The binding site on 2-hydroxychromene-2-carboxylate isomerase, from Pseudomonadota, poses a problem of mixed chemistry. Its helices and loops present nonpolar side chains next to exposed backbone and charges of both signs, so a binder has to cover greasy surface while leaving polar groups with a partner or access to water.

Target sequence: MAALEFWFDFGSNYSYLSAMRIEALAREKQVPVIWKPFLLGVVFKALGWETSPFILQKLKGDYMWRDMARQCEKYGLPWRQPGTFPRTALLPMRVALIGADQGWIAPFARSMMTMNFAEDRDIDNLEAVSEALEGLGLNARATLALALTQDNKLRLRRQTEQAQALKLFGAPSFLSGGELFWGNDRLDDALAHAAASRR

Starting minibinder, 88 residues: MATKLERLNYLGERIFFIYEILLLWDDEFEEKVNEANKTLGTVEVPFKKISEFLEENPNNEKSEAAISEKERKHFKKVKKEYDELIKE

Backbone model:
Amino acid sequence: MAALEFWFDFGSNYSYLSAMRIEALAREKQVPVIWKPFLLGVVFKALGWETSPFILQKLKGDYMWRDMARQCEKYGLPWRQPGTFPRTALLPMRVALIGADQGWIAPFARSMMTMNFAEDRDIDNLEAVSEALEGLGLNARATLALALTQDNKLRLRRQTEQAQALKLFGAPSFLSGGELFWGNDRLDDALAHAAASRR
Amino acid sequence: MATKLERLNYLGERIFFIYEILLLWDDEFEEKVNEANKTLGTVEVPFKKISEFLEENPNNEKSEAAISEKERKHFKKVKKEYDELIKE
């Protein structure tokens, strides 16, 4: 089946733009979306980076934050530049894997992204994750127990390794039939490609 | 004019990849970080715990998290800047 794979990290600012928009856009084109959490920092390390180029190159970093504000205004998304960036998101990413299995990853992801990029909150803790889960009507205790199993911790490691094997170099990334699209500004192109391939 | 907190956050950002790989691949490291976060500031914890890890694991013998010599040198450089900044 010609689904679009959406590879994202809750710590990725540009992933916020896609995470908040992809379900409505994909529904319009009748394209199934497979949500794929991965840790972007691990991918950058494997590519030889000691830190992000946007952090090292101040002019590019300043541009990125101004661009984020512009994109959020364009899409009508709430935005508050994070006081700490990037934030760790290990627990939310582990929980997102359970949400992929059980069918609620999309609204969970929107909640985590809103906390991080619209409310300027730390998200890598039990309180924040429980709040998001309970807001979805889910049993936070039971869900966290599944997310914290050794098997599920290994799942995130393996999925991040798969991102490396697929030659991903950034987030958000989209795969349509093996064709790689990188960046929120390619979300529409990726969906169009998947829609055409689906026929 | 960057505040002291903004300057500390910048230093934390420069070591984030080492921090994330250790959190992902070393369960003992993650446990120690979680315990430290109950009492210490978020910028202080990465510097303290990575320093301890690198001293205890000079050759990566006890962990699946592979930290290269280049990454060890990068951390040491940033740690020195951190140590100078917290004295201000």
């Amino acid at each position: 089946m010609a689904a679009l794979e959406f590879w994202f990290d809750f710590g990725s600012n540009y992933s916020y733009l896609s995470a908040m928009r992809i379900e409505a856009l994909a529904r319009e084109k009748q394209v199934p979306v497979i949500w794929k959490p991965f840790l972007l920092g691990v991918v950058f390390k494997a590519l030889g980076w000691e830190t992000s180029p946007f952090i090292l190159q101040k002019l590019k970093g300043d541009y990125m934050w101004r661009d984020m504000a512009r994109q959020c205004e364009k899409y009508g998304l709430p935005w508050r530049q994070p006081g700490t960036f990037p934030r760790t998101a290990l627990l939310p990413m582990r929980v997102a894997l359970i949400g992929a299995d059980q069918g609620w990853i999309a609204p969970f992801a929107r909640s985590m992204m809103t906390m991080n990029f619209a409310e300027d909150r730390d998200i890598d803790n039990l309180e924040a994750v429980s709040e998001a889960l309970e807001g979805l009507g889910l049993n936070a205790r039971a869900t966290l127990a599944l997310a914290l199993t050794q098997d599920n911790k290994l799942r995130l490691r393996r999925q991040t390794e798969q991102a490396q094997a697929l030659k991903l170099f950034g987030a958000p990334s989209f795969l349509s039939g093996g064709e790689l699209f990188w960046g929120n500004d390619r979300l529409d192109d990726a969906l169009a490609h998947a829609a055409a391939s689906r026929r | 004019m960057a505040t002291k907190l903004e300057r500390l956050n910048y230093l934390g950002e420069r070591i984030f990849f080492i921090y994330e790989i250790l959190l992902l691949w070393d369960d003992e490291f993650e446990e120690k970080v979680n315990e430290a976060n109950k009492t210490l500031g978020t910028v202080e914890v990465p510097f303290k715990k990575i320093s301890e890890f690198l001293e205890e694991n000079p050759n990566n013998e006890k962990s699946e998290a592979a930290i290269s010599e280049k990454e060890r040198k990068h951390f040491k450089k940033v740690k020195k800047e951190y140590d100078e900044l917290i004295k201000e």

Nothing here is measured experimentally: all structures and effects on binding are computational predictions. In the starting model, binder helix 1 lies across the site, with helices 2 and 4 meeting charged target residues on its flanks. Each mutant is made from the current lead, initially this starting design.

## W25Q and E71I

Carrying W25Q and E71I, the design is predicted to bind far more weakly than the current lead. Binder Trp25, on helix 1, rests against target Arg157 and Glu161, while binder Glu71, on helix 4, forms a salt bridge with target Lys45. The mutant cannot be placed reliably on the target. Losing either the aromatic face or the charge could be responsible.

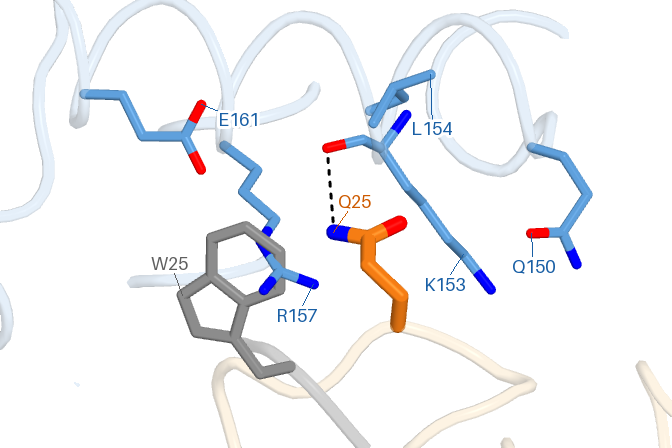
The W25Q site near target Arg157 and Glu161, with the old side chain in gray, the new one in orange and target residues in blue. In every panel, a dashed line is a polar contact in that particular model; the text follows the consensus of the predictions, so the two can differ.

## D27N and E64L

Modelled with the target, the D27N and E64L mutant seems no different as a binder, and the lead stands. On binder helix 2, Asn27 keeps the aspartate's hydrogen bond to target Gln150 but loses its salt bridge to target Arg157. Binder loop residue Glu64 only grazes that arginine, and leucine makes no lasting contact. The salt bridge appears dispensable.

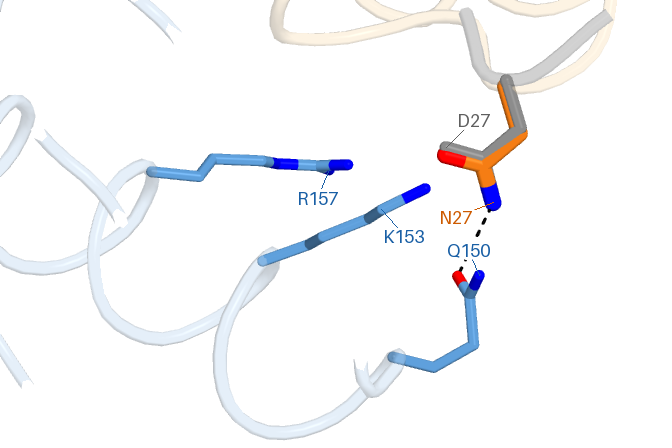
D27N beside target Gln150, Lys153 and Arg157.

## F17D and Y19R

Following F17D and Y19R, predicted binding is greatly reduced. On binder helix 1, Phe17 lies against target Gly41, Phe44 and the loop from Trp49 to Ser52, while binder Tyr19 meets target Thr88. No dependable binding geometry emerges for the mutant. Putting charges where rings cover the target probably carries a desolvation cost, though neither mutation is tested alone.

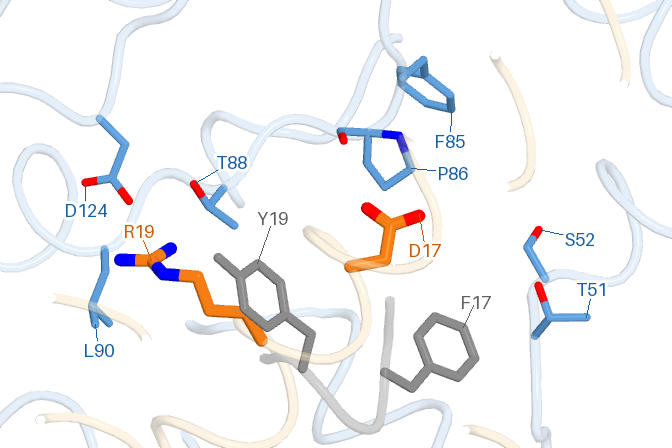
F17D and Y19R, laid onto the lead's pose, near target Thr51, Ser52 and Thr88.

## N9Q and E30W

The N9Q and E30W mutant looks like a large step backward in the predictions. Binder Asn9, on helix 1, hydrogen-bonds to the backbone of target Gly83, whereas the longer glutamine merely brushes that loop. On binder helix 2, Trp30 trades the glutamate's salt bridges with target Arg94 and Lys153 for contact with target Leu90 and Leu91. Binder Asp27 picks up the lysine, but helix 1 loses packing against target Leu39, Leu156 and Glu161, which suggests a wider disturbance of the fit.

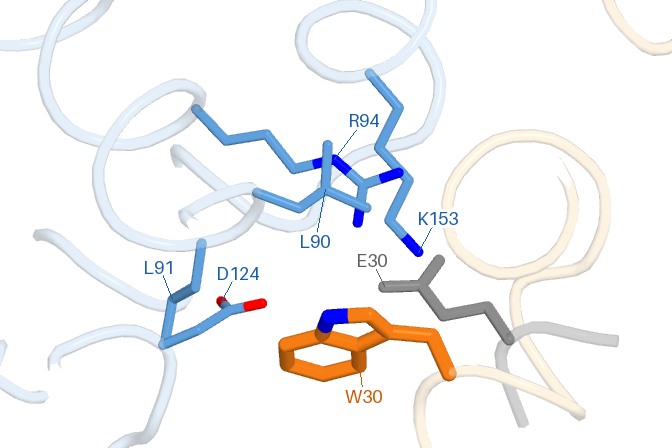
E30W among target Leu90, Leu91, Arg94 and Lys153.

## I21L and T42V

Against the target, the I21L and T42V form is predicted to perform better, and it becomes the current lead. Binder Leu21, on helix 1, touches target Val42 and Lys45 just as isoleucine does. The binder's own Val42, in a loop, makes a glancing contact with target Asp122, where threonine has no steady partner. Binder Leu24 gains contact with target Thr160, and binder Lys70 loses its salt bridge to target Glu50. Leucine's greater helix propensity may help, but the contacts do not clearly explain the gain.

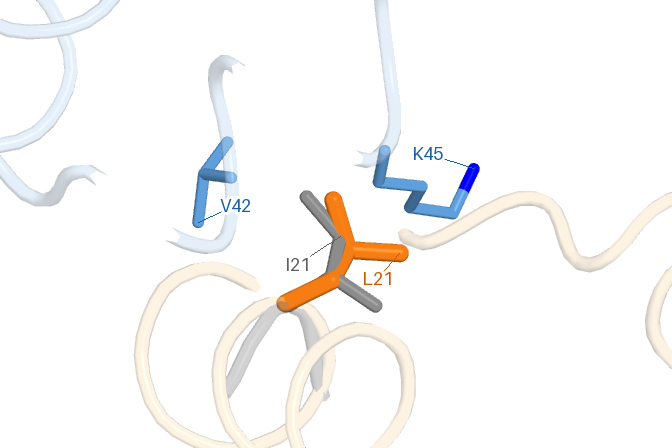
I21L next to target Val42 and Lys45.

## E13G and L24Y

The computed consequence of E13G and L24Y, both on helix 1, is weakened binding. Binder Gly13 gives up the glutamate's packing against target Ile55, Phe85 and Pro86 and makes a backbone hydrogen bond to target Thr51. Binder Leu24 sits among target Leu39, Leu156, Arg157 and Thr160. Tyrosine keeps the backbone hydrogen bond to target Arg157, but its packing is limited to target Leu39 and Leu90. The long, polar-tipped ring may suit this hollow poorly.

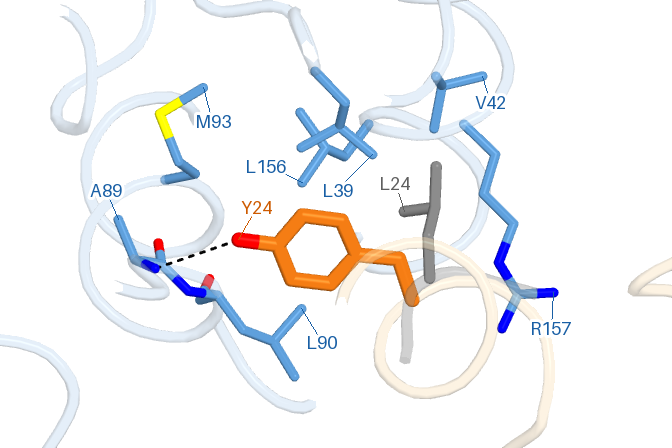
L24Y with target Leu39, Leu90, Leu156 and Arg157.

## E13D and L24F

With E13D and L24F, the binder is expected to be much weaker than the current lead. Binder Phe24 keeps the leucine's partners and adds target Val42 and Leu90, while the shortened binder Asp13 scarcely reaches target Phe85. Other helix 1 contacts rearrange: some form, but binder Tyr10 leaves target Ile55, and binder Arg14 loses its backbone hydrogen bond to target Thr51. The bulkier ring may displace the helix, or aspartate may sit badly in it. Extra contact at one position does not guarantee a better interface.

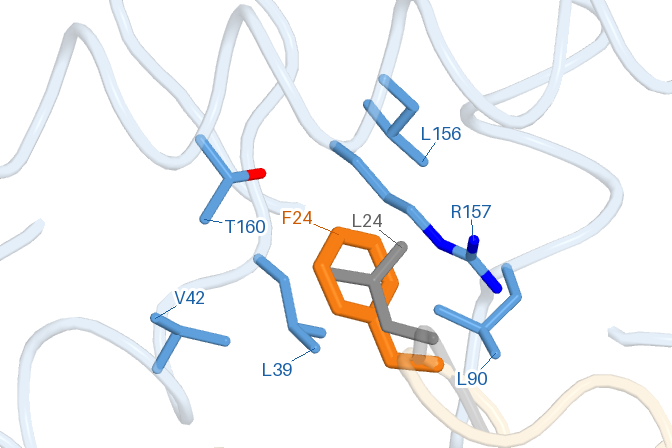
L24F surrounded by target Leu39, Val42, Leu90, Leu156, Arg157 and Thr160.

## R14L and L23F

The R14L and L23F mutant is, as modelled, a far weaker binder. On helix 1 of the lead, Arg14 lies against target Thr51 and shares a backbone hydrogen bond with it, and binder Leu23 touches target Thr88. The mutant has no trustworthy placement, so its contacts are unknown. Loss of the arginine and crowding by the new ring are both plausible causes.

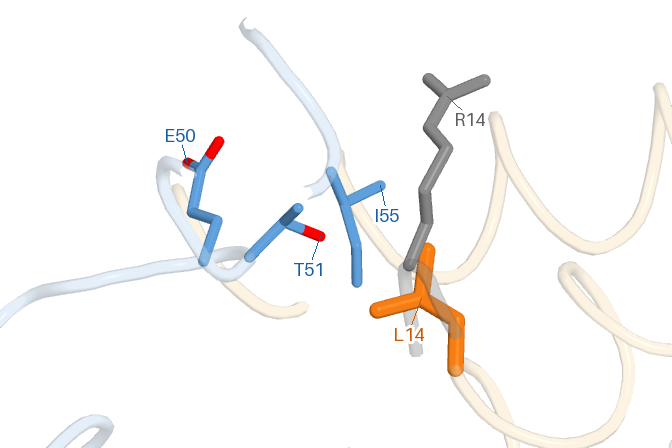
R14L, superimposed on the lead's pose, near target Glu50, Thr51 and Ile55.

## L23T and W25Q

After L23T and W25Q, computed binding falls sharply. Both replace nonpolar helix 1 side chains with polar ones, at binder position 23 beside target Thr88 and at position 25 beside target Arg157 and Glu161. Again the complex is too uncertain to interpret. W25Q now features in two large losses, which points to a need for the ring without proving it.

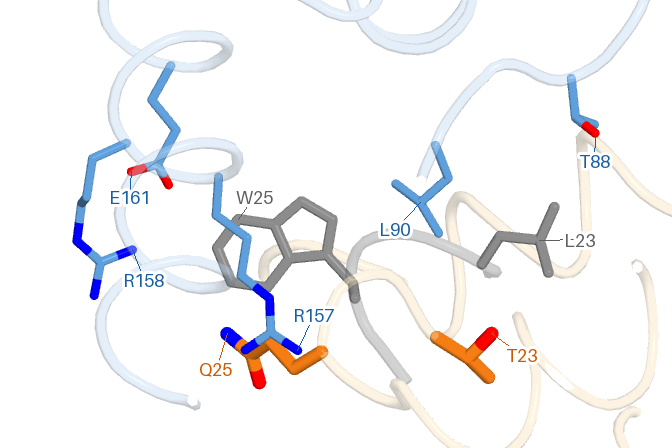
W25Q and L23T, overlaid on the lead's pose, with target Thr88, Leu90, Arg157 and Glu161.

## L21F and W25Y

The L21F and W25Y mutant looks like an improvement in the model, and both mutations are carried forward. Binder Phe21 presents a larger surface to target Val42 and Lys45. Binder Tyr25 preserves the packing against target Arg157 and Glu161 and adds a hydrogen bond to that glutamate, while binder Leu24 now reaches target Val42. Unlike glutamine, tyrosine offers a ring as well as a polar group, which may suit these long charged side chains. The gain still belongs to the pair.

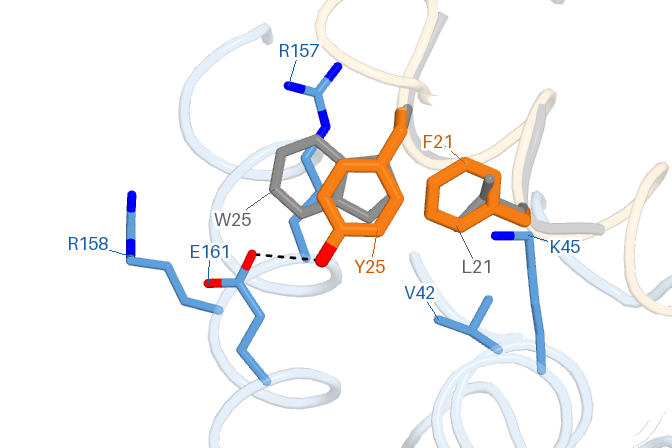
W25Y and L21F with target Val42, Lys45, Arg157 and Glu161.

## F17P and F21H

The F17P and F21H form is predicted to perform on a par with the current lead and is not kept. Binder Pro17 retains target Phe44, Glu50 and Thr51 and adds Lys45, but loses Gly41, Trp49 and Ser52. Binder His21 keeps target Lys45 and loses target Val42. Proline usually strains a helix, so this tolerance is surprising. New contacts from binder Glu13 to target Thr51 and Pro86 may compensate.

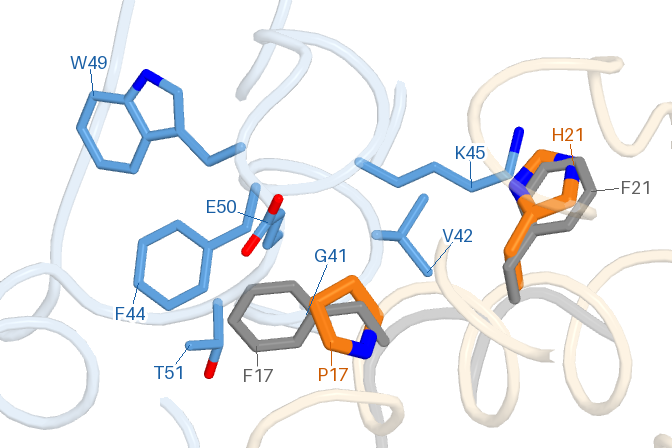
F17P and F21H facing target Val42, Phe44, Lys45, Glu50 and Thr51.

## E13G and N37K

The predicted result of E13G and N37K is strengthened binding, making this mutant the current lead. Binder Gly13 exchanges contacts with target Ile55 and Phe85, including a hydrogen bond to the latter's backbone, for a backbone hydrogen bond to target Thr51. On binder helix 2, Asn37 has no stable partner, whereas Lys37 forms a salt bridge with target Asp124. Binder Asp27 loses its bridge to target Arg157. The new charge pair is a plausible contributor, and glycine's presence here casts suspicion on L24Y in the earlier E13G mutant.

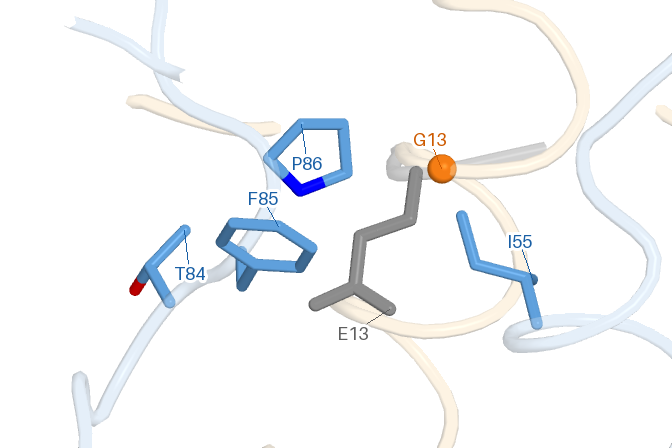
E13G near target Ile55, Thr84, Phe85 and Pro86.

## F21Y and L23Y

Carrying F21Y and L23Y, the design is predicted to bind more weakly than the current lead. Binder Tyr21 keeps target Val42 and Lys45. Binder Leu23 only skims the target, but tyrosine presses against target Leu90 and makes a backbone hydrogen bond to target Lys153. Amid other shifts, binder Glu20 loses target Leu39, and binder Asp27 swaps target Gln150 for Lys153. Bulk at position 23 may unsettle its neighbours, although the added hydroxyl at 21 could also cost something.

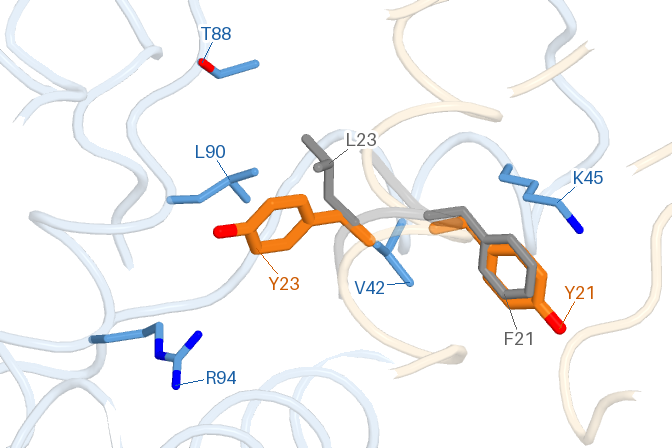
L23Y and F21Y with target Val42, Lys45, Thr88, Leu90 and Arg94.

## F16W and E20Q

Modelled in complex, the F16W and E20Q mutant seems to bind much like the lead, which stays. On binder helix 1, Phe16 covers target Pro86, Arg87 and Thr88, whereas tryptophan meets target Leu40, Gly41, Phe44 and Pro86 and hydrogen-bonds to Thr88. Binder Gln20 keeps the hydrogen bond to the backbone of target Gly41, adds one to target Thr88 and removes a like charge near target Asp9. However, binder Phe17 loses target Phe44, Trp49 and Thr51, so gains and losses may cancel.

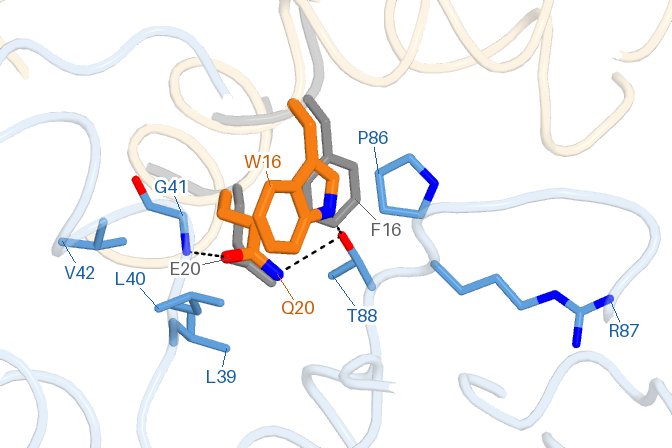
E20Q and F16W among target Leu39, Leu40, Gly41, Pro86 and Thr88.

## N59D and H74Y

Following N59D and H74Y, predicted binding is essentially unaltered, and neither is retained. Binder loop position 59 has no persistent target contact in either form. On binder helix 4, Tyr74 leans on target Glu50 as histidine does. A salt bridge from binder Asp27 to target Arg157 and a backbone hydrogen bond from binder Ala66 to target Lys45 appear without evident benefit.

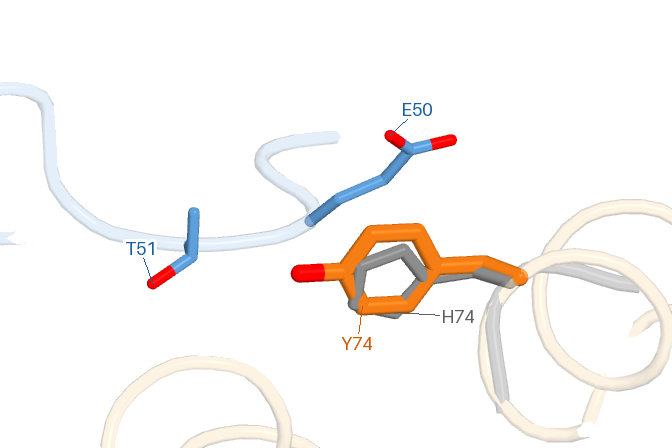
H74Y beside target Glu50 and Thr51.

## Y10S and F17P

The Y10S and F17P mutant looks like a wash in the predictions, leaving the lead unchanged. On binder helix 1, Ser10 keeps only a trace of the tyrosine's contact with target Ile55. Binder Pro17 meets target Gly41, Phe44, Lys45 and Thr51, covering less of the loop than phenylalanine does. Binder Asn9 gains a hydrogen bond to the backbone of target Phe85, perhaps offsetting the losses. Neither ring appears essential.

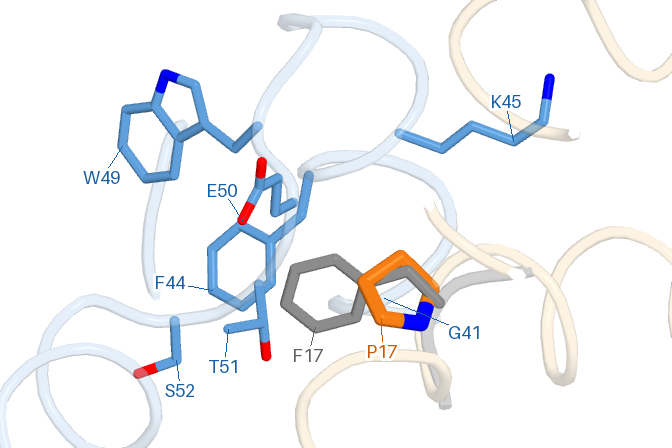
F17P against target Gly41, Phe44, Lys45 and Thr51.

## The best design and what the target favors

The best design of the series is the lead reached with E13G and N37K. It differs from the start by E13G, I21F (by way of leucine), W25Y, N37K and T42V, has a confidently modelled interface, and is predicted to bind far better.

Final sequence: MATKLERLNYLGGRIFFIYEFLLLYDDEFEEKVNEAKKTLGVVEVPFKKISEFLEENPNNEKSEAAISEKERKHFKKVKKEYDELIKE

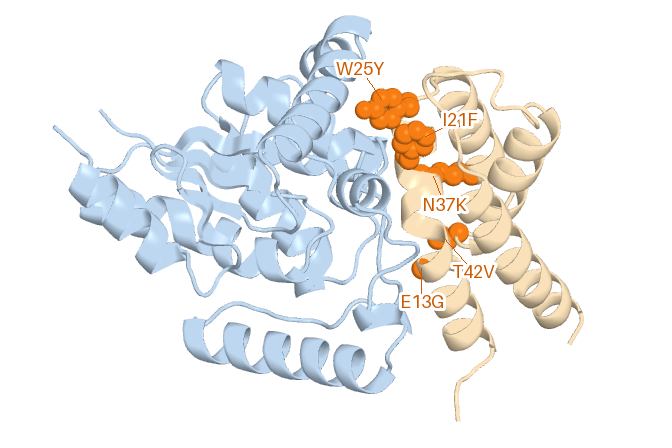
The whole final complex, with the target in pale blue, the binder in pale orange and side chains that differ from the start as orange spheres.

Because every mutant carries a pair of mutations, preferences at single positions are inferences. The predictions favor an interface carried by binder helix 1, with phenylalanine at 21 against target Val42 and Lys45, leucine at 24 among target Leu39, Leu156 and Thr160, and an aromatic at 25, preferably a tyrosine that can hydrogen-bond to target Glu161. Earlier in that helix, they accept glycine at 13, either phenylalanine or tryptophan at 16, a nonpolar residue at 17, and glutamate or glutamine at 20 to meet the backbone of target Gly41.

Around this core, the favored design matches the target's polar groups: binder Asn9 with target Gly83, binder Glu30 with target Arg94 and Lys153, binder Lys37 with target Asp124, and binder Glu71 with target Lys45. Binder positions 10, 27, 59, 64 and 74 tolerate the changes tried. The predictions disfavor mutants that put charges at binder positions 17 and 19, a ring at 24 or glutamine at 25, and those that replace binder Asn9, Arg14, Leu23, Glu30 or Glu71. Above all, they favor side chains that fit without dislodging the rest of helix 1.